# Side-chain replacements in a nanobody against an HTH LytTR-type domain-containing protein

The target is an HTH LytTR-type domain-containing protein from Cytophagales.

Target sequence: MNQPAAPTSCIHIGGYAHVQPEEILFCRGDSNYTHVYFVKRRKMTVATTLGTLEDRLTAEGFVRVNRSELVNRNHIENYDGHRVTLSNGTMMPISRRRRKDVRQQLESAFGVFQTLPLQYA

Starting nanobody, numbered sequentially along the chain like the target: QVQLQESGGGLVQAGGSLRLSCAASGIISGNGPLAWYRQTPGKQRERIAIINNKGQTEYVDSVKGRFTISRDDAKNTMYLQMNSLIPEDTAVYYCNLIERPSGFFRLFWGRGTQVTVSS

Predicted structure:
């Protein structure tokens, strides 16, 4: 009788919608609405603000990269200090004021062995 | 552009073994760490093993003693030897390269290879 447990981490995104964080690719704010883009299904538009979704999703590994975009770090495919590129090819600039914080969050998530950074000549 | 390609996934019975490969192409520094991640349905991607350019390794507890990461710099290839497989190891496995030019991260991912462990 050992069935795999159903995922237990669902996040309320608005209305009647509860989703698992890994379903979300990124969120984009649009005035008082937020467009929630998914990996495998159609986007949803919710009356929940981007800031409110950020509060709900930060513990799930989402990173605010600019005033209008919150990304799932597990779908980042390229980060060059100034922008991120996601698994579906979407590119997002990192606002200047957020670059230090975004770098720290990504280094914490993807860093290696608690070693000092490699210095280049 | 660096491109990573996984291979070696497939269906295997519990208790069996698989060896995953990750071949890197394009211009690489050769000094960055290489890692394996896996993702099960309903969960975020989890880093399970990492190897730096000095050969030092780190594993999550759930795979210690069963999985071994290695690299062959002459072939620009990383490996994951997976022994004593259990159904909980069923996942898509991704290879990952982290390059740190000029003090920033460049993160490269493979497309993933499915591993399915049947009982």
């Amino acid at each position: 009788m050992n069935q795999p447990a159903a995922p237990t981490s669902c996040i309320h995104i608005g209305g009647y919608a509860h989703v698992q964080p890994e379903e979300i690719l990124f969120c984009r704010g649009d005035s008082n609405y937020t467009h929630v883009y998914f990996v495998k299904r159609r986007k949803m538009t919710v009356a929940t603000t981007l800031g409110t979704l950020e509060d709900r999703l930060t513990a799930e590994g989402f990173v605010r990269v600019n005033r209008s975009e919150l990304v799932n770090r597990n779908h980042i495919e390229n980060y060059d200090g100034h922008r991120v590129t996601l698994s579906n090819g979407t590119m997002m600039p990192i606002s200047r004021r957020r670059r230090k914080d975004v770098r720290q969050q990504l280094e914490s998530a993807f860093g290696v062995f608690q070693t000092l950074p490699l210095q280049y000549a | 552009q660096v491109q990573l390609q996984e291979s070696g996934g497939g269906l295997v019975q519990a208790g069996g073994s698989l060896r995953l490969s990750c071949a890197a192409s394009g211009i690489i520094s050769g000094n960055g760490p290489l890692a394996w991640y896996r993702q099960t349905p309903g969960k975020q991607r989890e880093r399970i093993a990492i190897i730096n350019n000095k050969g030092q390794t780190e594993y999550v507890d759930s795979v210690k003693g069963r999985f071994t990461i290695s690299r062959d710099d002459a072939k620009n290839t990383m490996y994951l030897q997976m022994n004593s497989l259990i159904p909980e190891d069923t996942a898509v496995y991704y290879c990952n390269l982290i390059e740190r030019p000029s003090g920033f991260f460049r993160l490269f991912w493979g497309r993933g290879t499915q591993v399915t462990v049947s009982s």

All structures and binding outcomes here come from computation, and none is measured.

## Step 1: P33D

Replacing Pro33 in the binder's CDR1 with aspartate leaves the ranking about the same. The starting design has no reliable placement on the target, so there are no old contacts to compare. Asp33 lies against the target's Phe113, but a charged carboxylate is a poor partner for an aromatic face, which may be why the contact brings no gain. The starting design remains the parent sequence, the best so far and the base for the next replacement.

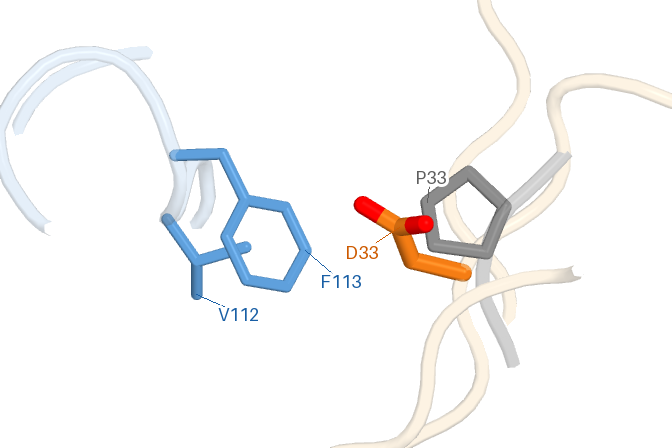
P33D near the target's Val112 and Phe113, with the old side chain in gray, the new one in orange and target residues in blue. These views use one predicted model apiece and draw its polar contacts as dashes; the text counts only contacts that most of the models share.

## Step 2: P33V

With valine at the same CDR1 position, the design again ranks level with the parent sequence. Valine is small and nonpolar like proline, but leaves the backbone freer. Neither version settles into a dependable pose, so there are no contacts to interpret, and Pro33 stays.

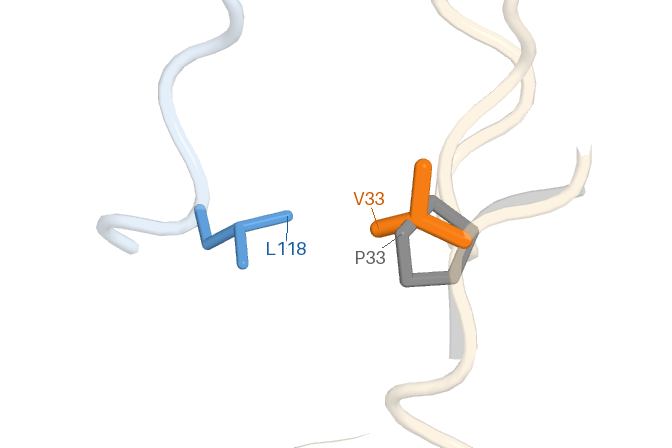
P33V and the target's Leu118, with the old binder laid onto the new pose.

## Step 3: N52Y

The binder's Asn52, in CDR2, becomes tyrosine, and the design ranks better. Where the parent sequence has no trustworthy pose, this variant places Tyr52 just within reach of the target's Gly111 and Gln114. A long aromatic side chain can offer this stretch of the target more surface than asparagine can, although such light contact explains the gain only in part. N52Y enters the parent sequence.

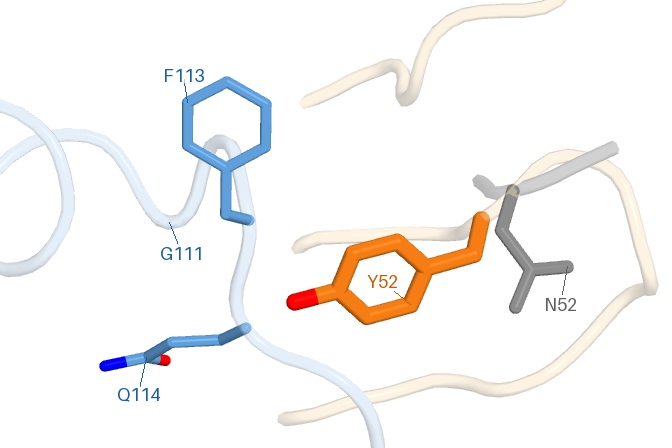
N52Y with the target's Gly111, Phe113 and Gln114.

## Step 4: R106K

Exchanging Arg106 in the binder's CDR3 for lysine is computed to be favorable. Both side chains are positively charged, and both rest against Asn78 in a strand of the target.

The differences appear elsewhere. The binder's Tyr52 now packs against the target's Phe113, its Gln56 meets the target's Gln114, and its Glu58 forms a hydrogen bond to the backbone of the target's Thr115. The slimmer tip of lysine may let the whole nanobody seat itself a little differently. R106K is carried forward alongside N52Y.

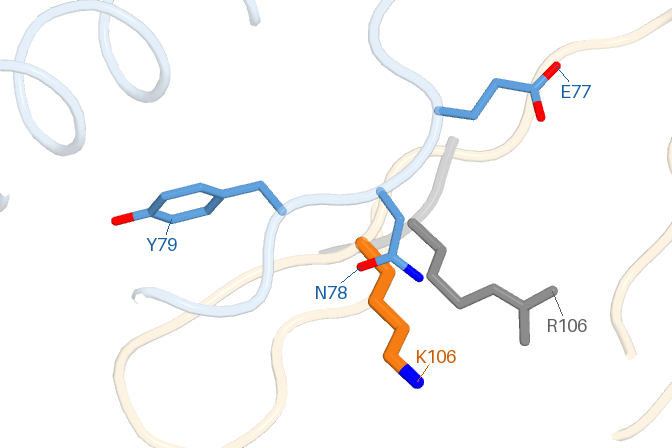
R106K beside the target's Glu77, Asn78 and Tyr79.

## Step 5: P33N

Asparagine in place of the binder's Pro33 makes no appreciable difference to the ranking. Proline only grazes the target's loop residues Gly111 and Val112, whereas the asparagine amide hydrogen-bonds to their backbone. Meanwhile, the binder's Tyr52 loses its own hydrogen bond to the backbone of Gly111. The gain and the loss plausibly cancel, so a new bond has to be judged together with what it displaces. The parent sequence keeps proline.

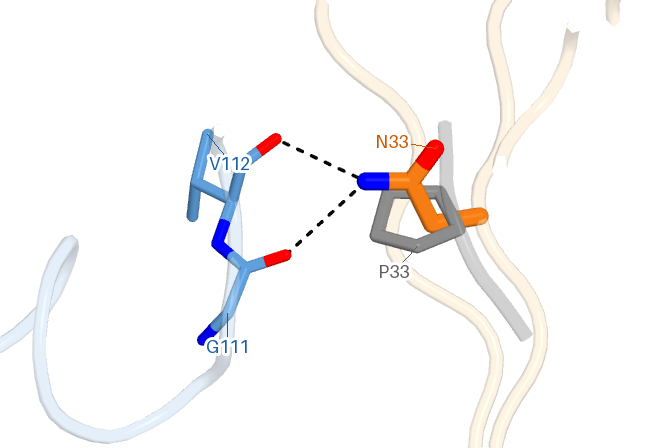
P33N next to the target's Gly111 and Val112.

## Step 6: I98L

Changing Ile98 in the binder's CDR3 to leucine gives a design that is expected to be a much weaker binder. Ile98 packs against the target's Phe110 and Val112, a hydrophobic patch where a helix gives way to a loop. With leucine, the complex can no longer be placed with confidence.

The two residues are isomers, but isoleucine branches next to the backbone and leucine one carbon farther out. This suggests that the patch selects for shape as well as hydrophobicity. Ile98 is retained.

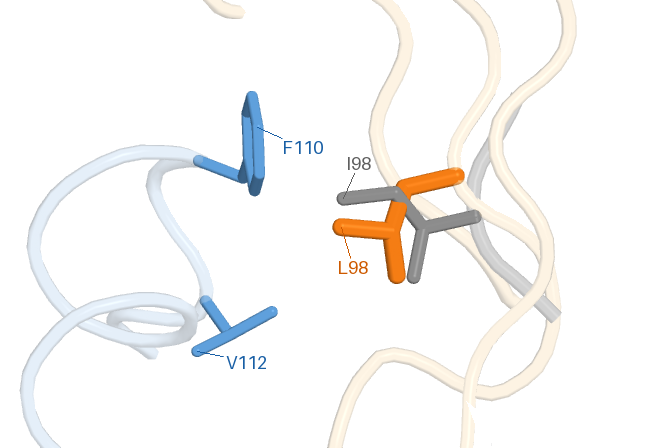
I98L with the target's Phe110 and Val112.

## Step 7: P33Y

Tyrosine at the binder's position 33 ranks far worse than the parent sequence. The ring packs on the target's Val112, which proline only brushes, but the nanobody shifts as a whole. Its Arg100 gains a salt bridge with the target's Glu107. In the binder's framework, however, Gly42 loses its backbone hydrogen bonds to the target's Ser9 and Glu22, and Gln44 comes away from the target's Pro21.

Making room for the ring probably costs more at the framework than the new contacts return. The replacement is dropped.

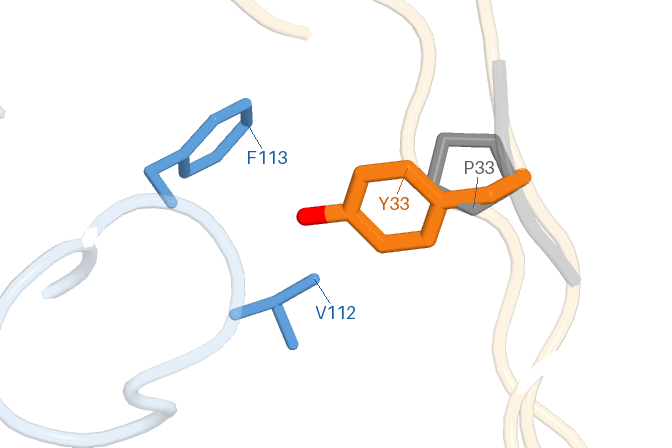
P33Y near the target's Val112 and Phe113, with the old binder laid onto the new pose.

## Step 8: P33R

Arginine at position 33 is computed to be strongly unfavorable. In place of proline's glancing contact, it makes a hydrogen bond to the backbone of the target's Phe110. The binder's Ile50 no longer packs on the target's Gly111, its Gly42 loses the bond to the target's Ser9, and its Leu107 loses a backbone-to-backbone bond with the target's Glu77. The long, charged side chain seems to reach its partner at the expense of the wider fit. Pro33 stays.

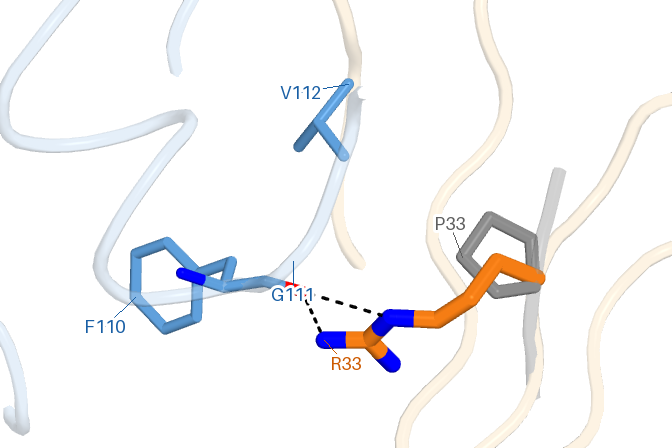
P33R alongside the target's Phe110, Gly111 and Val112.

## Step 9: Y52T

When the binder's Tyr52 becomes threonine, the design ranks far worse. In the parent sequence, this CDR2 tyrosine hydrogen-bonds to the backbone of the target's Gly111 and Phe113 and packs against Phe113 and Gln114. The threonine variant has no convincing pose. Threonine keeps a hydroxyl but has neither the ring nor the reach, so it probably cannot stand in for tyrosine here. Tyr52 is kept.

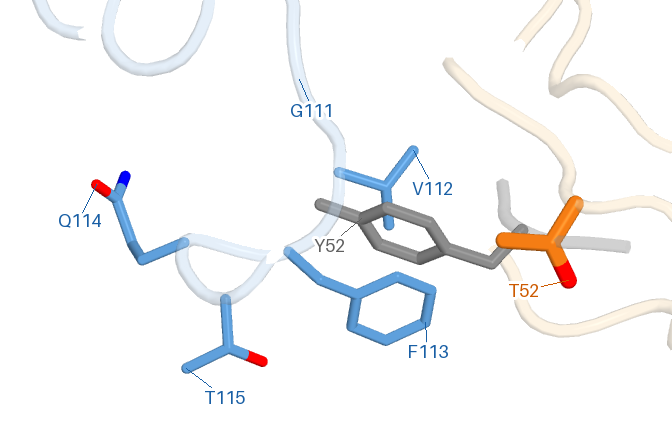
Y52T with the target's Gly111, Val112, Phe113, Gln114 and Thr115.

## Step 10: I50P

Proline in place of Ile50, in the binder's CDR2, is expected to make a far weaker binder. Ile50 lies against the target's Gly111, where the absence of a side chain allows close approach. After the replacement, no reliable complex emerges. Proline shortens the nonpolar side chain and removes a backbone NH, so it may both lose the contact and distort the nanobody locally. The parent sequence is unchanged.

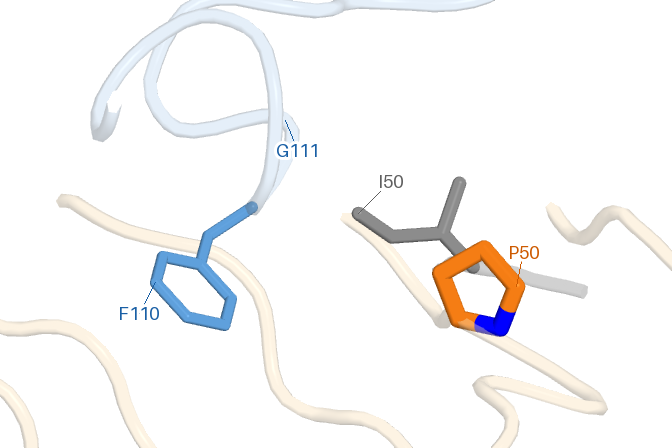
I50P near the target's Phe110 and Gly111.

## Step 11: F104Y

Adding a hydroxyl to the binder's CDR3 residue Phe104, to give tyrosine, makes the design rank worse. Phenylalanine packs along the target's Tyr79, Asp80 and Gly81, where a strand runs into a loop, while tyrosine keeps only the contact with Asp80. The binder's Gln56 and Glu58 also let go of the target's Gln114 and Thr115. The longer, more polar ring may be harder to accommodate at this spot. It is not carried forward.

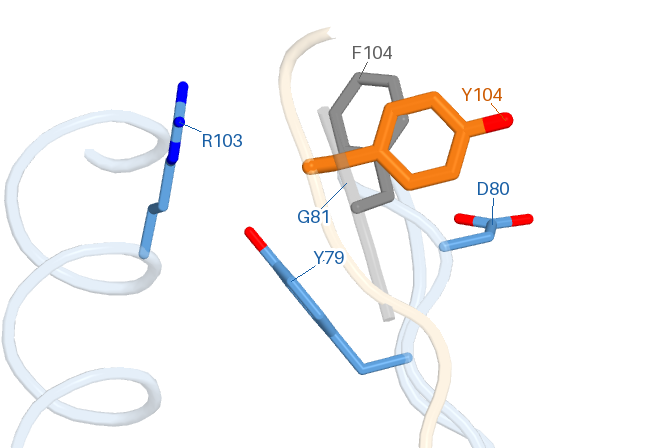
F104Y with the target's Tyr79, Asp80, Gly81 and Arg103.

## Step 12: F105P

Turning the binder's Phe105, also in CDR3, into proline is computed to be highly unfavorable. The phenyl ring sits among the target's Tyr79, Leu106, Phe110 and Val112, a hydrophobic cluster drawn from strand, helix and loop. The proline variant cannot be positioned with any certainty. Proline is too small to fill that space and also constrains the CDR3 backbone, and this step cannot separate the two effects. Phe105 remains.

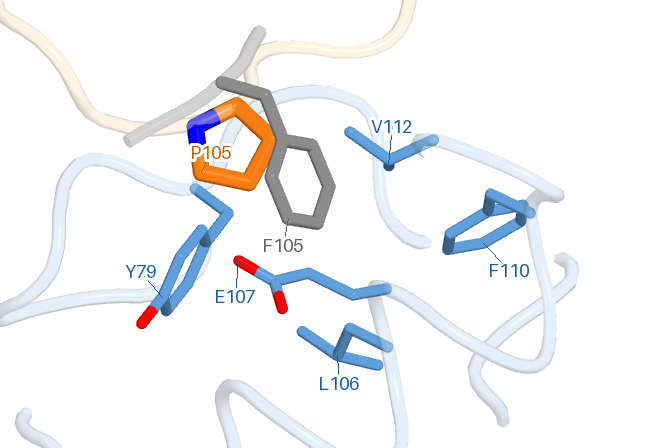
F105P with the target's Tyr79, Leu106, Glu107, Phe110 and Val112, the variant being laid onto the earlier design's pose.

## Step 13: P33T

With threonine at the binder's position 33, the design ranks far worse. Proline's faint contact with the target's Gly111 and Val112 gives way to a complex with no dependable pose.

Bulk alone cannot explain the results at this position, since threonine is about as small as the tolerated asparagine. Aspartate and the similarly shaped valine were neutral, but on a design that had no settled pose to lose. Proline may help hold CDR1 in shape, though the contacts leave the cause open. It stays in the parent sequence.

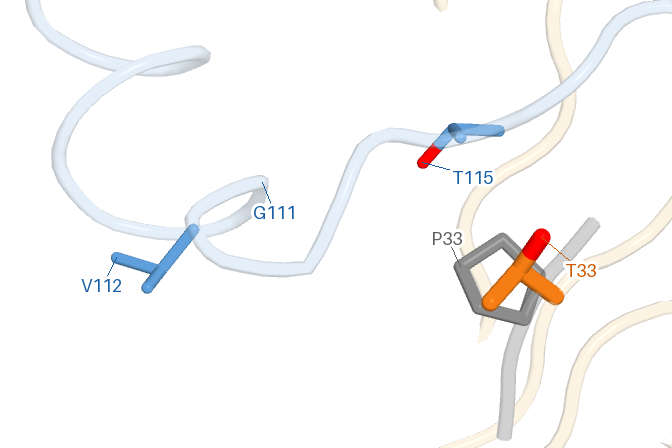
P33T near the target's Gly111, Val112 and Thr115.

## Step 14: F104G

Removing the side chain of the binder's Phe104, to leave glycine, is computed to be favorable. The ring's packing along the target's Tyr79, Asp80 and Gly81 shrinks to a light touch on Tyr79 and Asp80. The binder's Gly42 and Tyr52 also lose their hydrogen bonds to the target's Ser9 and Gly111, and its Gln56 leaves the target's Gln114.

These losses do not account for a gain. One inference, consistent with tyrosine faring worse here, is that bulk at position 104 hinders CDR3, while flexible glycine lets neighboring Phe105 settle more easily. F104G joins N52Y and R106K in the parent sequence.

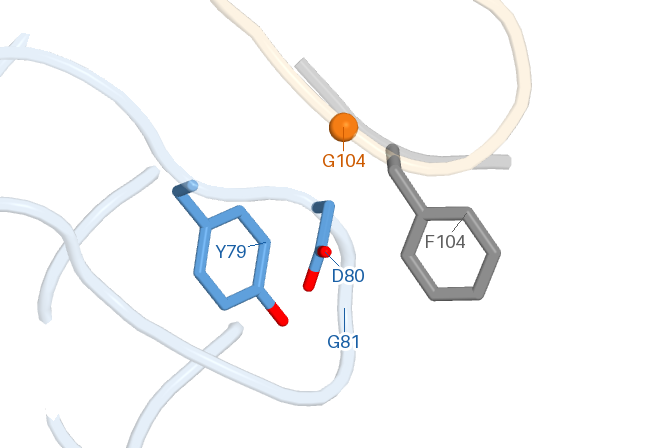
F104G beside the target's Tyr79, Asp80 and Gly81.

## Step 15: L107H

Histidine in place of Leu107, in the binder's CDR3, is expected to give a much weaker binder. Leu107 forms a backbone-to-backbone hydrogen bond with the target's strand residue Glu77, and its side chain packs against Glu77 and Phe110. With histidine, the pose becomes uncertain. A flat, polar imidazole probably fits poorly against Phe110, and a misfit there could also pull the backbone out of line. Leu107 is kept.

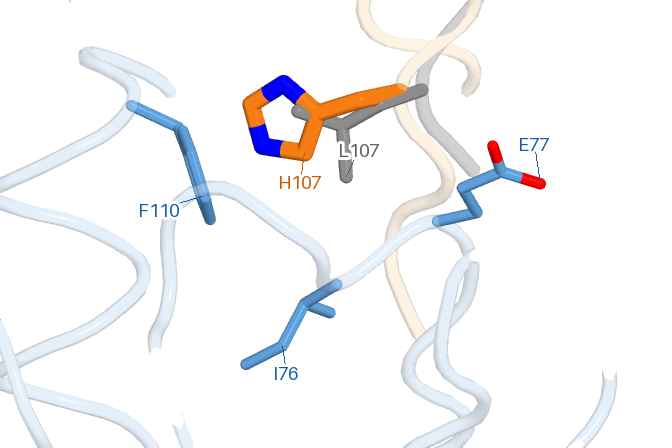
L107H with the target's Ile76, Glu77 and Phe110, the variant being laid onto the earlier design's pose.

## Step 16: Y52T

Threonine at the binder's position 52, this time in a parent sequence that carries Gly104, ranks worse. Tyr52 now only skims the target's Gly111, while Thr52 packs against Val112 in a shifted pose. The binder's Gly42, Gln44 and Arg47 gain contacts with the target's Ser9, Glu22 and Gly111, respectively. However, its Ile50 leaves Gly111, and its Ile98 and Arg100 both leave Val112.

Tyrosine may therefore help maintain the orientation that its neighbors need, even when it touches little itself. The drop is smaller than in step 9, where tyrosine has more contacts to lose. Tyr52 stays.

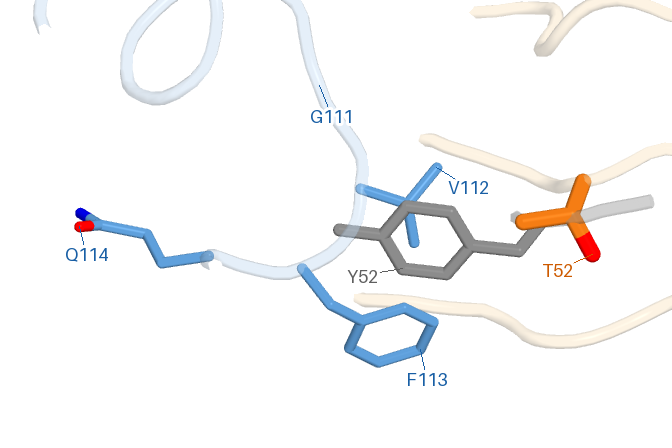
Y52T with the target's Gly111, Val112, Phe113 and Gln114.

## The resulting design

The best design overall carries N52Y, F104G and R106K. It ranks far better than the start, and its interface is predicted with moderate confidence.

Final sequence: QVQLQESGGGLVQAGGSLRLSCAASGIISGNGPLAWYRQTPGKQRERIAIIYNKGQTEYVDSVKGRFTISRDDAKNTMYLQMNSLIPEDTAVYYCNLIERPSGGFKLFWGRGTQVTVSS

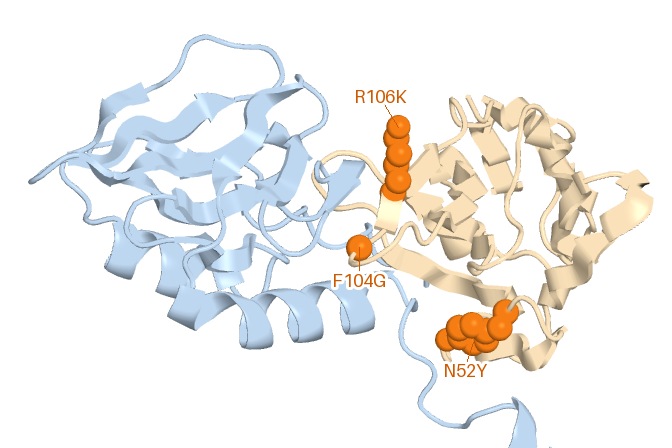
The whole final complex, with the target in pale blue, the binder in pale orange and the side chains that differ from the start as orange spheres.

## What this target wants from a binder

The predictions favor closely fitted hydrophobic side chains around the target's Phe110 and Val112. In the binder, this means a branched isoleucine at 98, an aromatic phenylalanine at 105 that also reaches the target's Tyr79 and Leu106, and leucine at 107. The binder's Ile50 and Arg100 extend the packing over the target's Gly111 and Val112.

Backbone hydrogen bonds support this core. The binder's Phe105 and Leu107 pair with the target's strand at Tyr79 and Glu77, and its Gly103 bonds to the target's Arg103. The framework contributes polar contacts, from Gly42 to the target's Glu22, Gln44 to its Glu60 and Asn72, Arg45 to its Asn74, and Arg47 to its Ala109 and Phe110. These framework residues are never replaced, so their preferences are untested.

Around the core, the predictions favor tyrosine at binder position 52, glycine at 104 and lysine at 106, with nothing tried improving on proline at 33. They disfavor proline at 50 or 105, leucine at 98, histidine at 107, threonine at 52, tyrosine at 104, and tyrosine, arginine or threonine at 33. Above all, they favor preserving the fit around the target's Phe110 and Val112 over adding an isolated hydrogen bond or salt bridge.